The target was ribosomal protein S18 acetylase RimI, from Alphaproteobacteria.

Target sequence: MSVRLDDFSDPDAAWVIARHAELYRAECGFDHRFEAAVRGVVARFIEARCPAREAAWIAWQGGVRLGSLFCTATDRRDTARLRLFLLEPEARGQGLGWRMLETCRRFARETSHTRLILSTHESHRAACALYAASGFSMTAARPVRSFGRDLVEQEWEIAL

Starting binder: FLDRFDVEFNIKRFKKNYELYKKYSKESGDKEKAKEYLREQLEILDLFPDNPEFKKLKEEYLG

The predicted pose of the binder on its target:
Amino acid sequence: MSVRLDDFSDPDAAWVIARHAELYRAECGFDHRFEAAVRGVVARFIEARCPAREAAWIAWQGGVRLGSLFCTATDRRDTARLRLFLLEPEARGQGLGWRMLETCRRFARETSHTRLILSTHESHRAACALYAASGFSMTAARPVRSFGRDLVEQEWEIAL
Amino acid sequence: FLDRFDVEFNIKRFKKNYELYKKYSKESGDKEKAKEYLREQLEILDLFPDNPEFKKLKEEYLG
Repeated sequence: MSVRLDDFSDPDAAWVIARHAELYRAECGFDHRFEAAVRGVVARFIEARCPAREAAWIAWQGGVRLGSLFCTATDRRDTARLRLFLLEPEARGQGLGWRMLETCRRFARETSHTRLILSTHESHRAACALYAASGFSMTAARPVRSFGRDLVEQEWEIAL
Repeated sequence: FLDRFDVEFNIKRFKKNYELYKKYSKESGDKEKAKEYLREQLEILDLFPDNPEFKKLKEEYLG
């Protein structure tokens, strides 16, 4: 059964929020504050996104959601930010992550951005490896206390 | 995790809905039910405990 990437729509919001909260709790130990943060990002996207320059996608296999990815604006007109990149465990390791990243890069380029940035944590080793293999470069790393955890937050970027 | 666009939007969102809550609270007189409407938004604002605008709004809302 092939995986299809569809545009995010408002009914997908609950799934995005719940799955981020649960997977990050189970895999990274993040507390309830992470769920609130995800709700804040989704609320802005739904209520105030610029459709010409921002988009989001849900990966589907049949009637089952397998992942999400958001491309949002930043303070810099030439720069988009990749947000809320999630794959269900059963969807990992099959090239879907790469395919979703390429969809985001293409959208950002076609909507007049020259840079795509993201934030992640050092402990997300599989994600970091995917970003590095995809051509992103880390531009900053700093210790933070977030979501009940001591983390090393990283910024990454890629030219478009 | 939350960027400046998220912060600015969520402040504006809370202000707008808090003004609506105040109008409806005058009409209904049930302030506790009206506050439940804003509960999720307050959780988002709690992510910015040091922001002066959030501190002021939170104090006004919670009384």

Nothing was measured in a lab: every structure and outcome here was a computed prediction.

## Step 1

We began with the binder mutations Phe1→Leu, Asp3→Glu, Glu43→Tyr and Leu47→Asp. Phe1, in the opening loop, lay in a hydrophobic target pocket, and Asp3 paired with target Arg83. On helix 2, Glu43 grazed the target, while Leu47 rested on its Arg33, Ala36 and Ala37.

Predicted binding went down. No reliable pose emerged, though a charge at position 47 probably suited those alanines poorly.

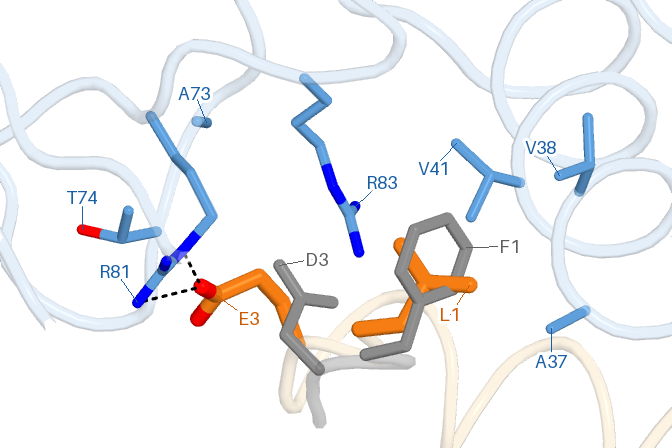
Phe1→Leu and Asp3→Glu near target Val41 and Arg83, with old side chains gray, new ones orange and target residues blue. Only one of the repeated predictions is pictured each time, with dashes for its possible hydrogen bonds; the text counts only contacts that most of the models share.

## Step 2

Next came Arg4→Tyr, Arg13→Tyr and Glu43→Arg. The two original arginines, on helix 1, had formed salt bridges with target Asp75 and Glu47.

The binder's modelled hold was far weaker. It could not be placed with confidence, but tyrosine could not have kept either charge pair.

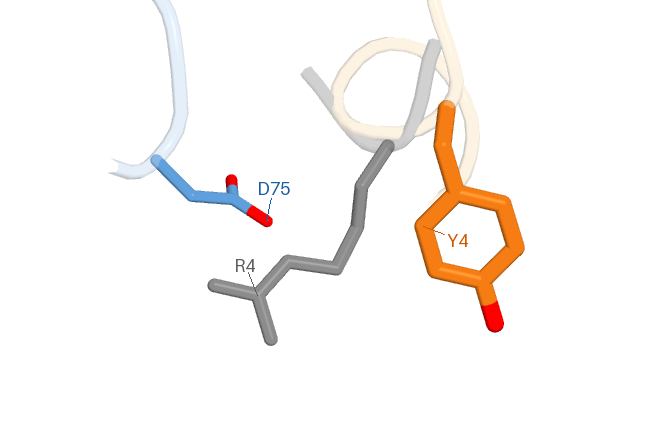
Arg4→Tyr beside target Asp75, overlaid on the earlier pose.

## Step 3

Here we had Leu2→His, Asp6→Phe and Phe9→His. Leu2 had touched target Ala37, Asp6 had bridged target Arg44 and Arg83, and Phe9 had lain along a target helix.

This variant was predicted to engage far less strongly than the reference, our best design so far. Its pose was uncertain; losing the acid between two arginines was one plausible cause.

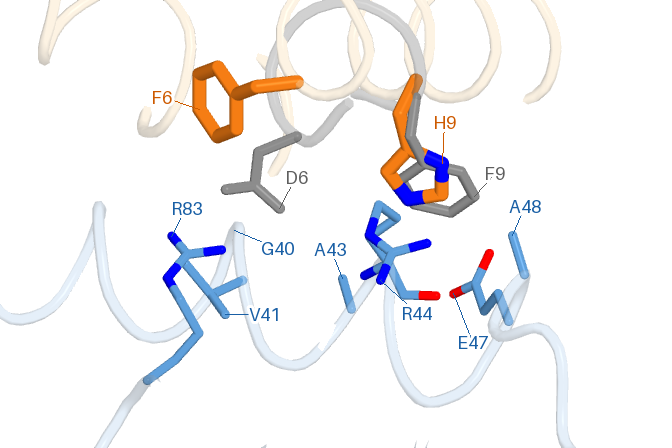
Phe9→His and Asp6→Phe near target Arg44, Glu47 and Arg83, overlaid on the earlier pose.

## Step 4

Asp6→Phe returned with Leu2→Tyr and Arg13→Val, replacing the partners of target Arg44, Arg83, Ala37 and Glu47.

Computed binding fell sharply. There was no trustworthy pose to inspect, but removing two complementary charges probably contributed.

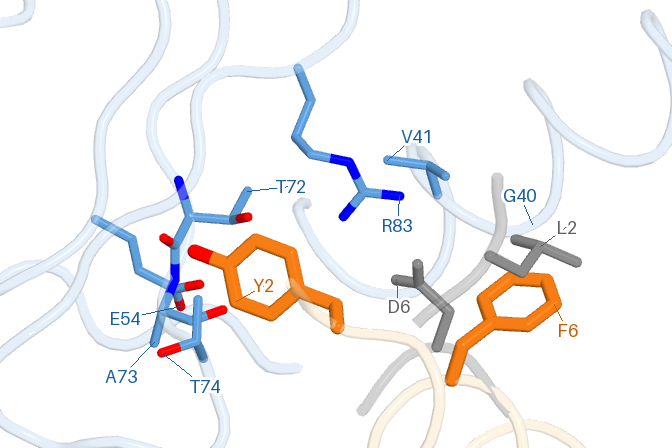
Asp6→Phe and Leu2→Tyr near target Val41 and Arg83, overlaid on the earlier pose.

## Step 5

Then came Asn10→His, Ser25→Gly and Asn51→Tyr. Asn10, on helix 1, had hydrogen-bonded to the backbone of target Gly40; the other two sat in loops without lasting target contact.

The predicted hold was stronger, and all three mutations entered the reference. His10 kept the hydrogen bond and also leaned against Gly40, although binder Leu47 left target Ala37. A ring may have suited the flat surface a glycine offers, but His10 was never tested alone.

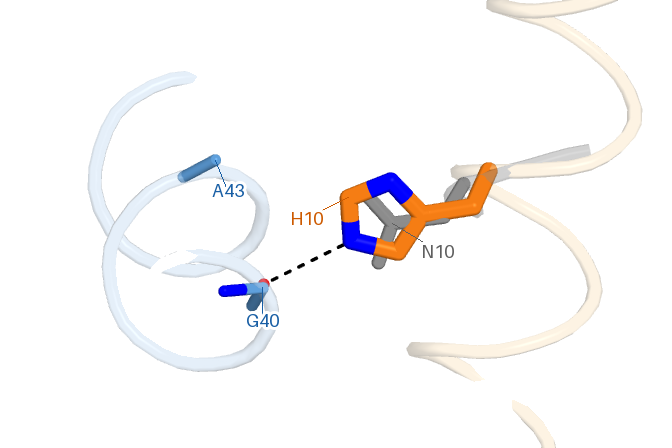
Asn10→His beside target Gly40 and Ala43.

## Step 6

This step combined Phe1→Met, Leu2→Phe, His10→Arg and Phe48→Tyr. Phe1 had filled its pocket, Leu2 and His10 had touched target Gly40, and Phe48 had no regular partner.

The variant's modelled engagement was weaker than the reference's. Met1 only brushed target Arg83, Phe2 lost contact, and Arg10 bonded to the backbone of target Ala36. Binder Asp3 and Asp6 also lost bridges to target Arg83 and Arg44, respectively, suggesting the whole N-terminal end had loosened.

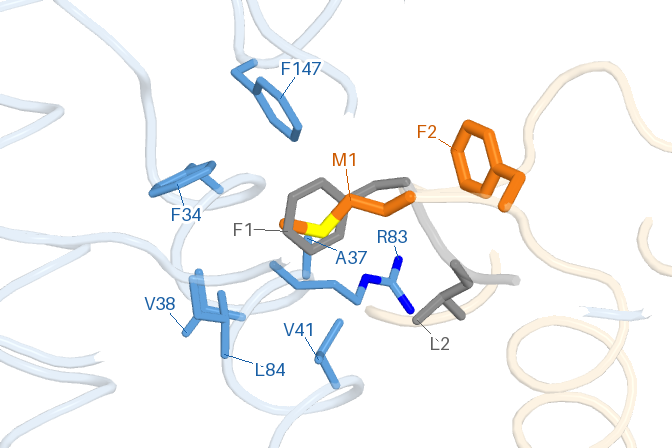
Phe1→Met and Leu2→Phe near target Phe34, Val41 and Phe147.

## Step 7

The mutations were Phe5→Asp, Glu40→Asn and Glu53→Lys. Only Phe5, on helix 1, had steadily touched the target, at Arg44, Ala73 and Thr74.

Predicted binding dropped. Asp5 gained a salt bridge to target Arg44 and a bond to the backbone of target Asp75, but repulsion from that residue's acid may have outweighed them.

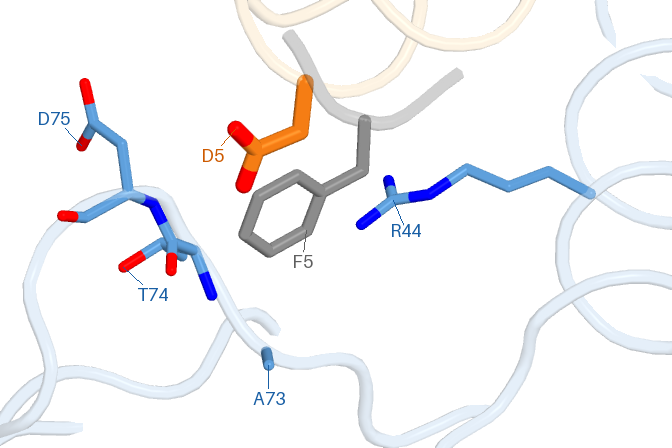
Phe5→Asp among target Arg44, Thr74 and Asp75.

## Step 8

Now Phe1→Met came with Arg4→Glu, Asn17→Ala and Tyr21→Leu. Phe1 had occupied the pocket and Arg4 had paired with target Asp75; the others lacked stable contacts.

The computed hold was weaker. This time Met1 stayed in the pocket but missed target Val38 and Phe147, while Glu4 faced Asp75 with a like charge. Either could have accounted for the loss.

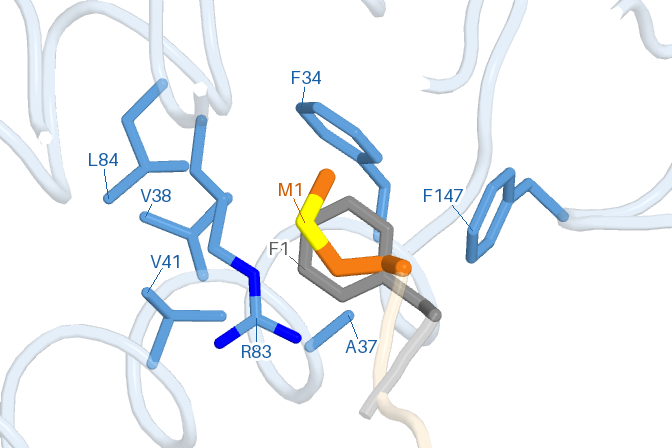
Phe1→Met among target Phe34, Val38 and Phe147.

## Step 9

We turned to Phe5→Asn, Asn17→Ala and Gln41→Glu. Of these, only Phe5 had held on to the target, at Arg44, Ala73 and Thr74.

The variant was predicted to engage about as strongly as the reference, which stayed in place. Asn5 bonded to the backbone of target Ala73, and binder Arg13 and Glu43 gained salt bridges. So the ring at position 5 seemed replaceable, at least in this company.

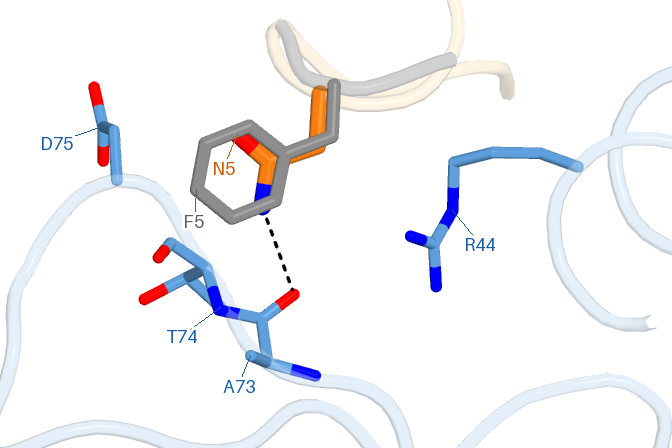
Phe5→Asn near target Ala73 and Thr74.

## Step 10

Next were Glu40→Asn on helix 2, Phe48→Val in the following loop, and Phe54→Tyr and Lys58→Arg on helix 3. None of the old residues had touched the target consistently.

Predicted binding went up greatly, and all four were carried forward. Asn40 hydrogen-bonded to target Arg39. Elsewhere, binder Glu43 paired with Arg39, Arg13 paired with target Glu47, and Ile44 settled against target Gly40. The other three new residues made no steady contact, but may have shifted how the helices sat. No single mutation could take the credit.

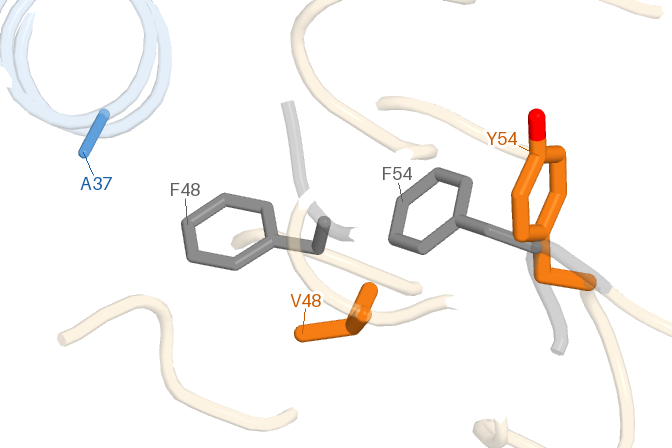
Phe48→Val and Phe54→Tyr, with target Ala37.

## Step 11

Phe1→Tyr, Phe5→Met, Asp6→Asn and Leu47→Val followed. On the target, the old residues had met the pocket, Ala73 to Asp75, the arginine pair, and the patch around Ala36, respectively.

The modelled hold was much weaker. Asn6 made neither salt bridge, while Tyr1, Met5 and Val47 lost target Val38, Asp75 and Arg33, respectively. The missing charge was a likely contributor, since asparagine has nearly aspartate's shape.

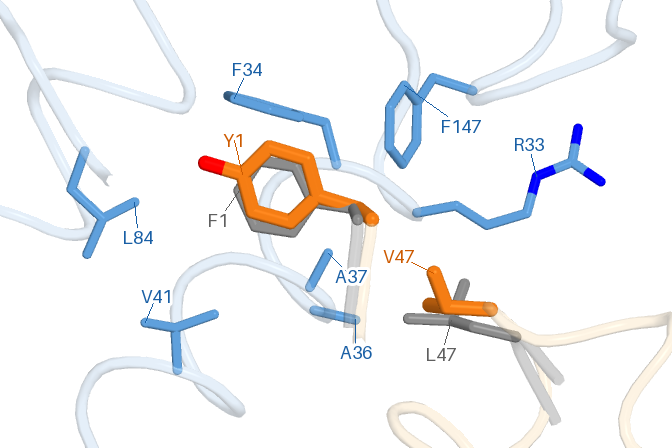
Phe1→Tyr and Leu47→Val near target Arg33, Phe34 and Ala37.

## Step 12

Here we had Phe1→Met, Phe5→Glu, His10→Asn and Arg13→Gln. The originals had contacted the target's pocket, Ala73 to Asp75, Gly40 and Glu47.

Computed engagement was far below the reference's. Met1 again missed target Val38 and Phe147, Glu5 lost target Ala73, Asn10 kept only its hydrogen bond, and Gln13 formed no bridge. These losses probably added up.

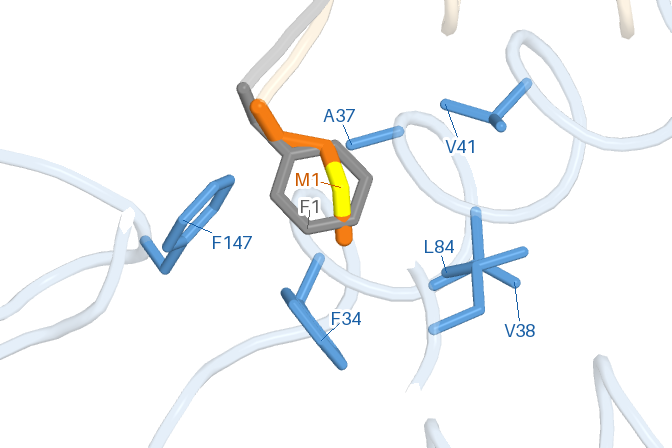
Phe1→Met near target Val38, Leu84 and Phe147.

## Step 13

This step brought Asp3→Glu, Asp6→Gly, Glu43→Asp and Leu47→Ala. The three acids had paired with target arginines, and Leu47 had covered target Arg33, Ala36 and Ala37.

Expected binding fell steeply, with no dependable pose. Glycine removed a charge and may also have destabilized helix 1.

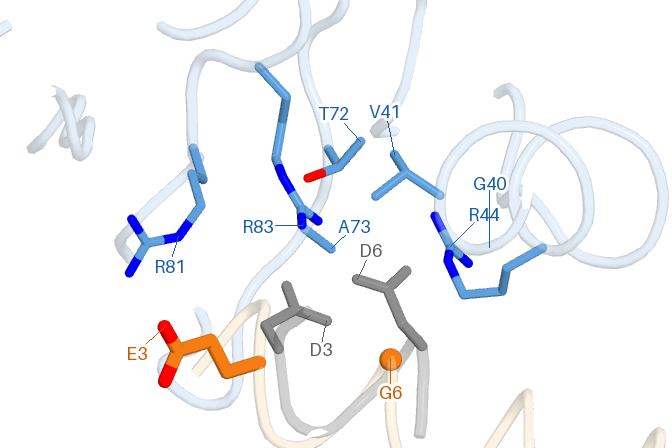
Asp6→Gly and Asp3→Glu near target Arg44 and Arg83, overlaid on the earlier pose.

## Step 14

Phe5→Pro and Phe9→Trp came with two reversions, Asn40→Glu and Tyr54→Phe. The first three sites had touched the target around Thr74, Arg44 and Arg39; Tyr54 had no steady partner.

The predicted hold was far weaker. Trp9 kept its predecessor's contacts, but Pro5 retained only target Thr74, and Glu40 let go of target Arg39. Proline may have distorted the start of helix 1, as nearby Leu2 and Asp6 also lost packing.

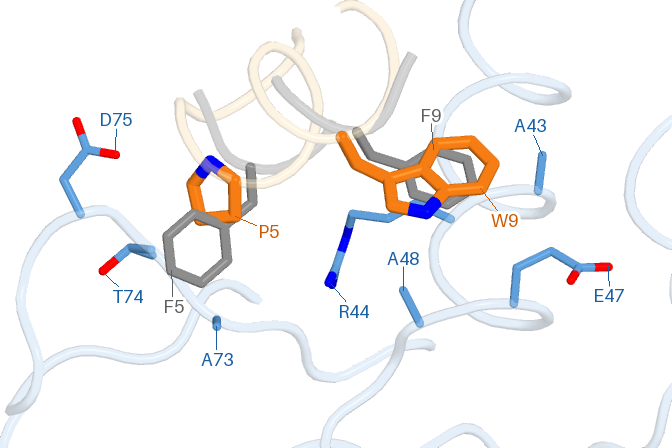
Phe9→Trp and Phe5→Pro near target Arg44, Glu47 and Thr74.

## Step 15

Then came Phe5→Ser, Glu43→Arg and Ile44→Tyr. Their predecessors had contacted target Ala73 to Asp75, Arg39 and Gly40.

The variant was modelled as engaging much less strongly than the reference. Tyr44 reached target Ala37 as well as Gly40, but Ser5 and Arg43 hardly met the surface. Reversing the charge facing target Arg39 probably hurt, alongside the lost packing.

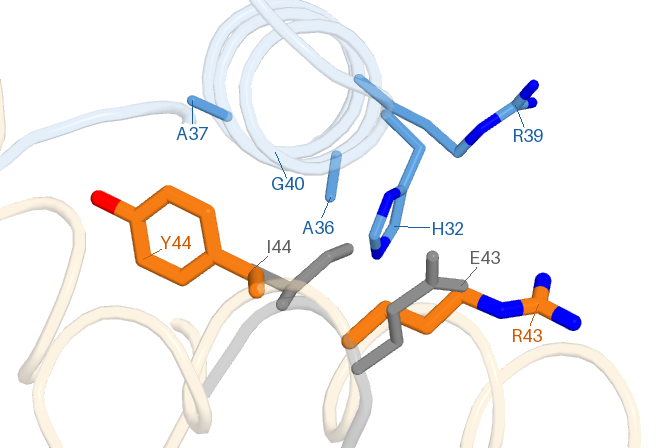
Ile44→Tyr and Glu43→Arg near target Ala37, Arg39 and Gly40.

## Step 16

The mutations were Phe1→Asp, Asp3→Ser and Arg4→Asn, replacing the pocket residue and the partners of target Arg83 and Asp75.

Predicted binding went far down. Asp1 kept the backbone hydrogen bond to Arg83, but lost the hydrophobic packing and lay near target Glu153, another acid. Both salt bridges vanished too. The backbone bond was apparently not enough.

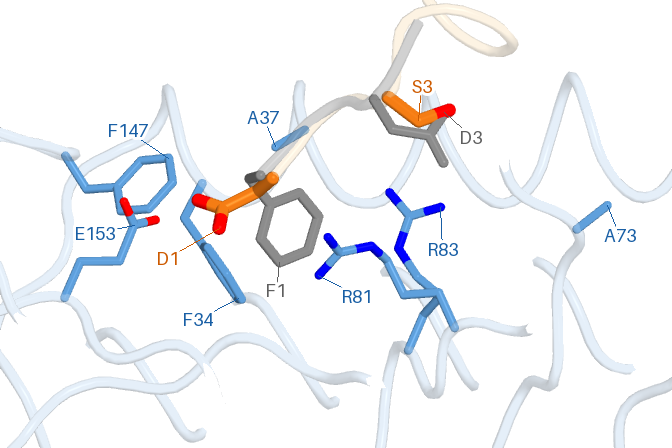
Phe1→Asp and Asp3→Ser near target Phe34, Arg83 and Glu153.

## What the target asked of a binder

The best design came from step 10 and was predicted to bind far better than the start. It carried Asn10→His, Ser25→Gly, Glu40→Asn, Phe48→Val, Asn51→Tyr, Phe54→Tyr and Lys58→Arg.

Final binder: FLDRFDVEFHIKRFKKNYELYKKYGKESGDKEKAKEYLRNQLEILDLVPDYPEYKKLREEYLG

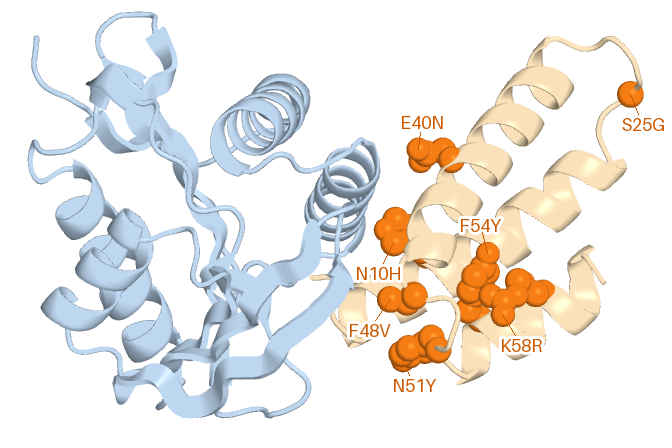
The final complex, with the target pale blue, the binder pale orange and side chains that differ from the start as orange spheres.

Because mutations came in groups, the lessons for single positions remained inferences. The predictions favored phenylalanine at binder position 1, in the pocket of target Phe34, Ala37, Val38, Val41, Leu84 and Phe147. Around it they favored matched charges: acids at 3 and 6 for target Arg83 and Arg44, and arginines at 4 and 13 for target Asp75 and Glu47.

Along the target helix, they favored packing from binder Leu2, Phe9, His10, Ile44 and Leu47, with Asn40 and Glu43 meeting target Arg39. Position 5 accepted phenylalanine or, in one combination, asparagine. They disfavored smaller or more polar pocket residues, acids beside target Asp75, proline or glycine early in helix 1, and removing or reversing the paired charges.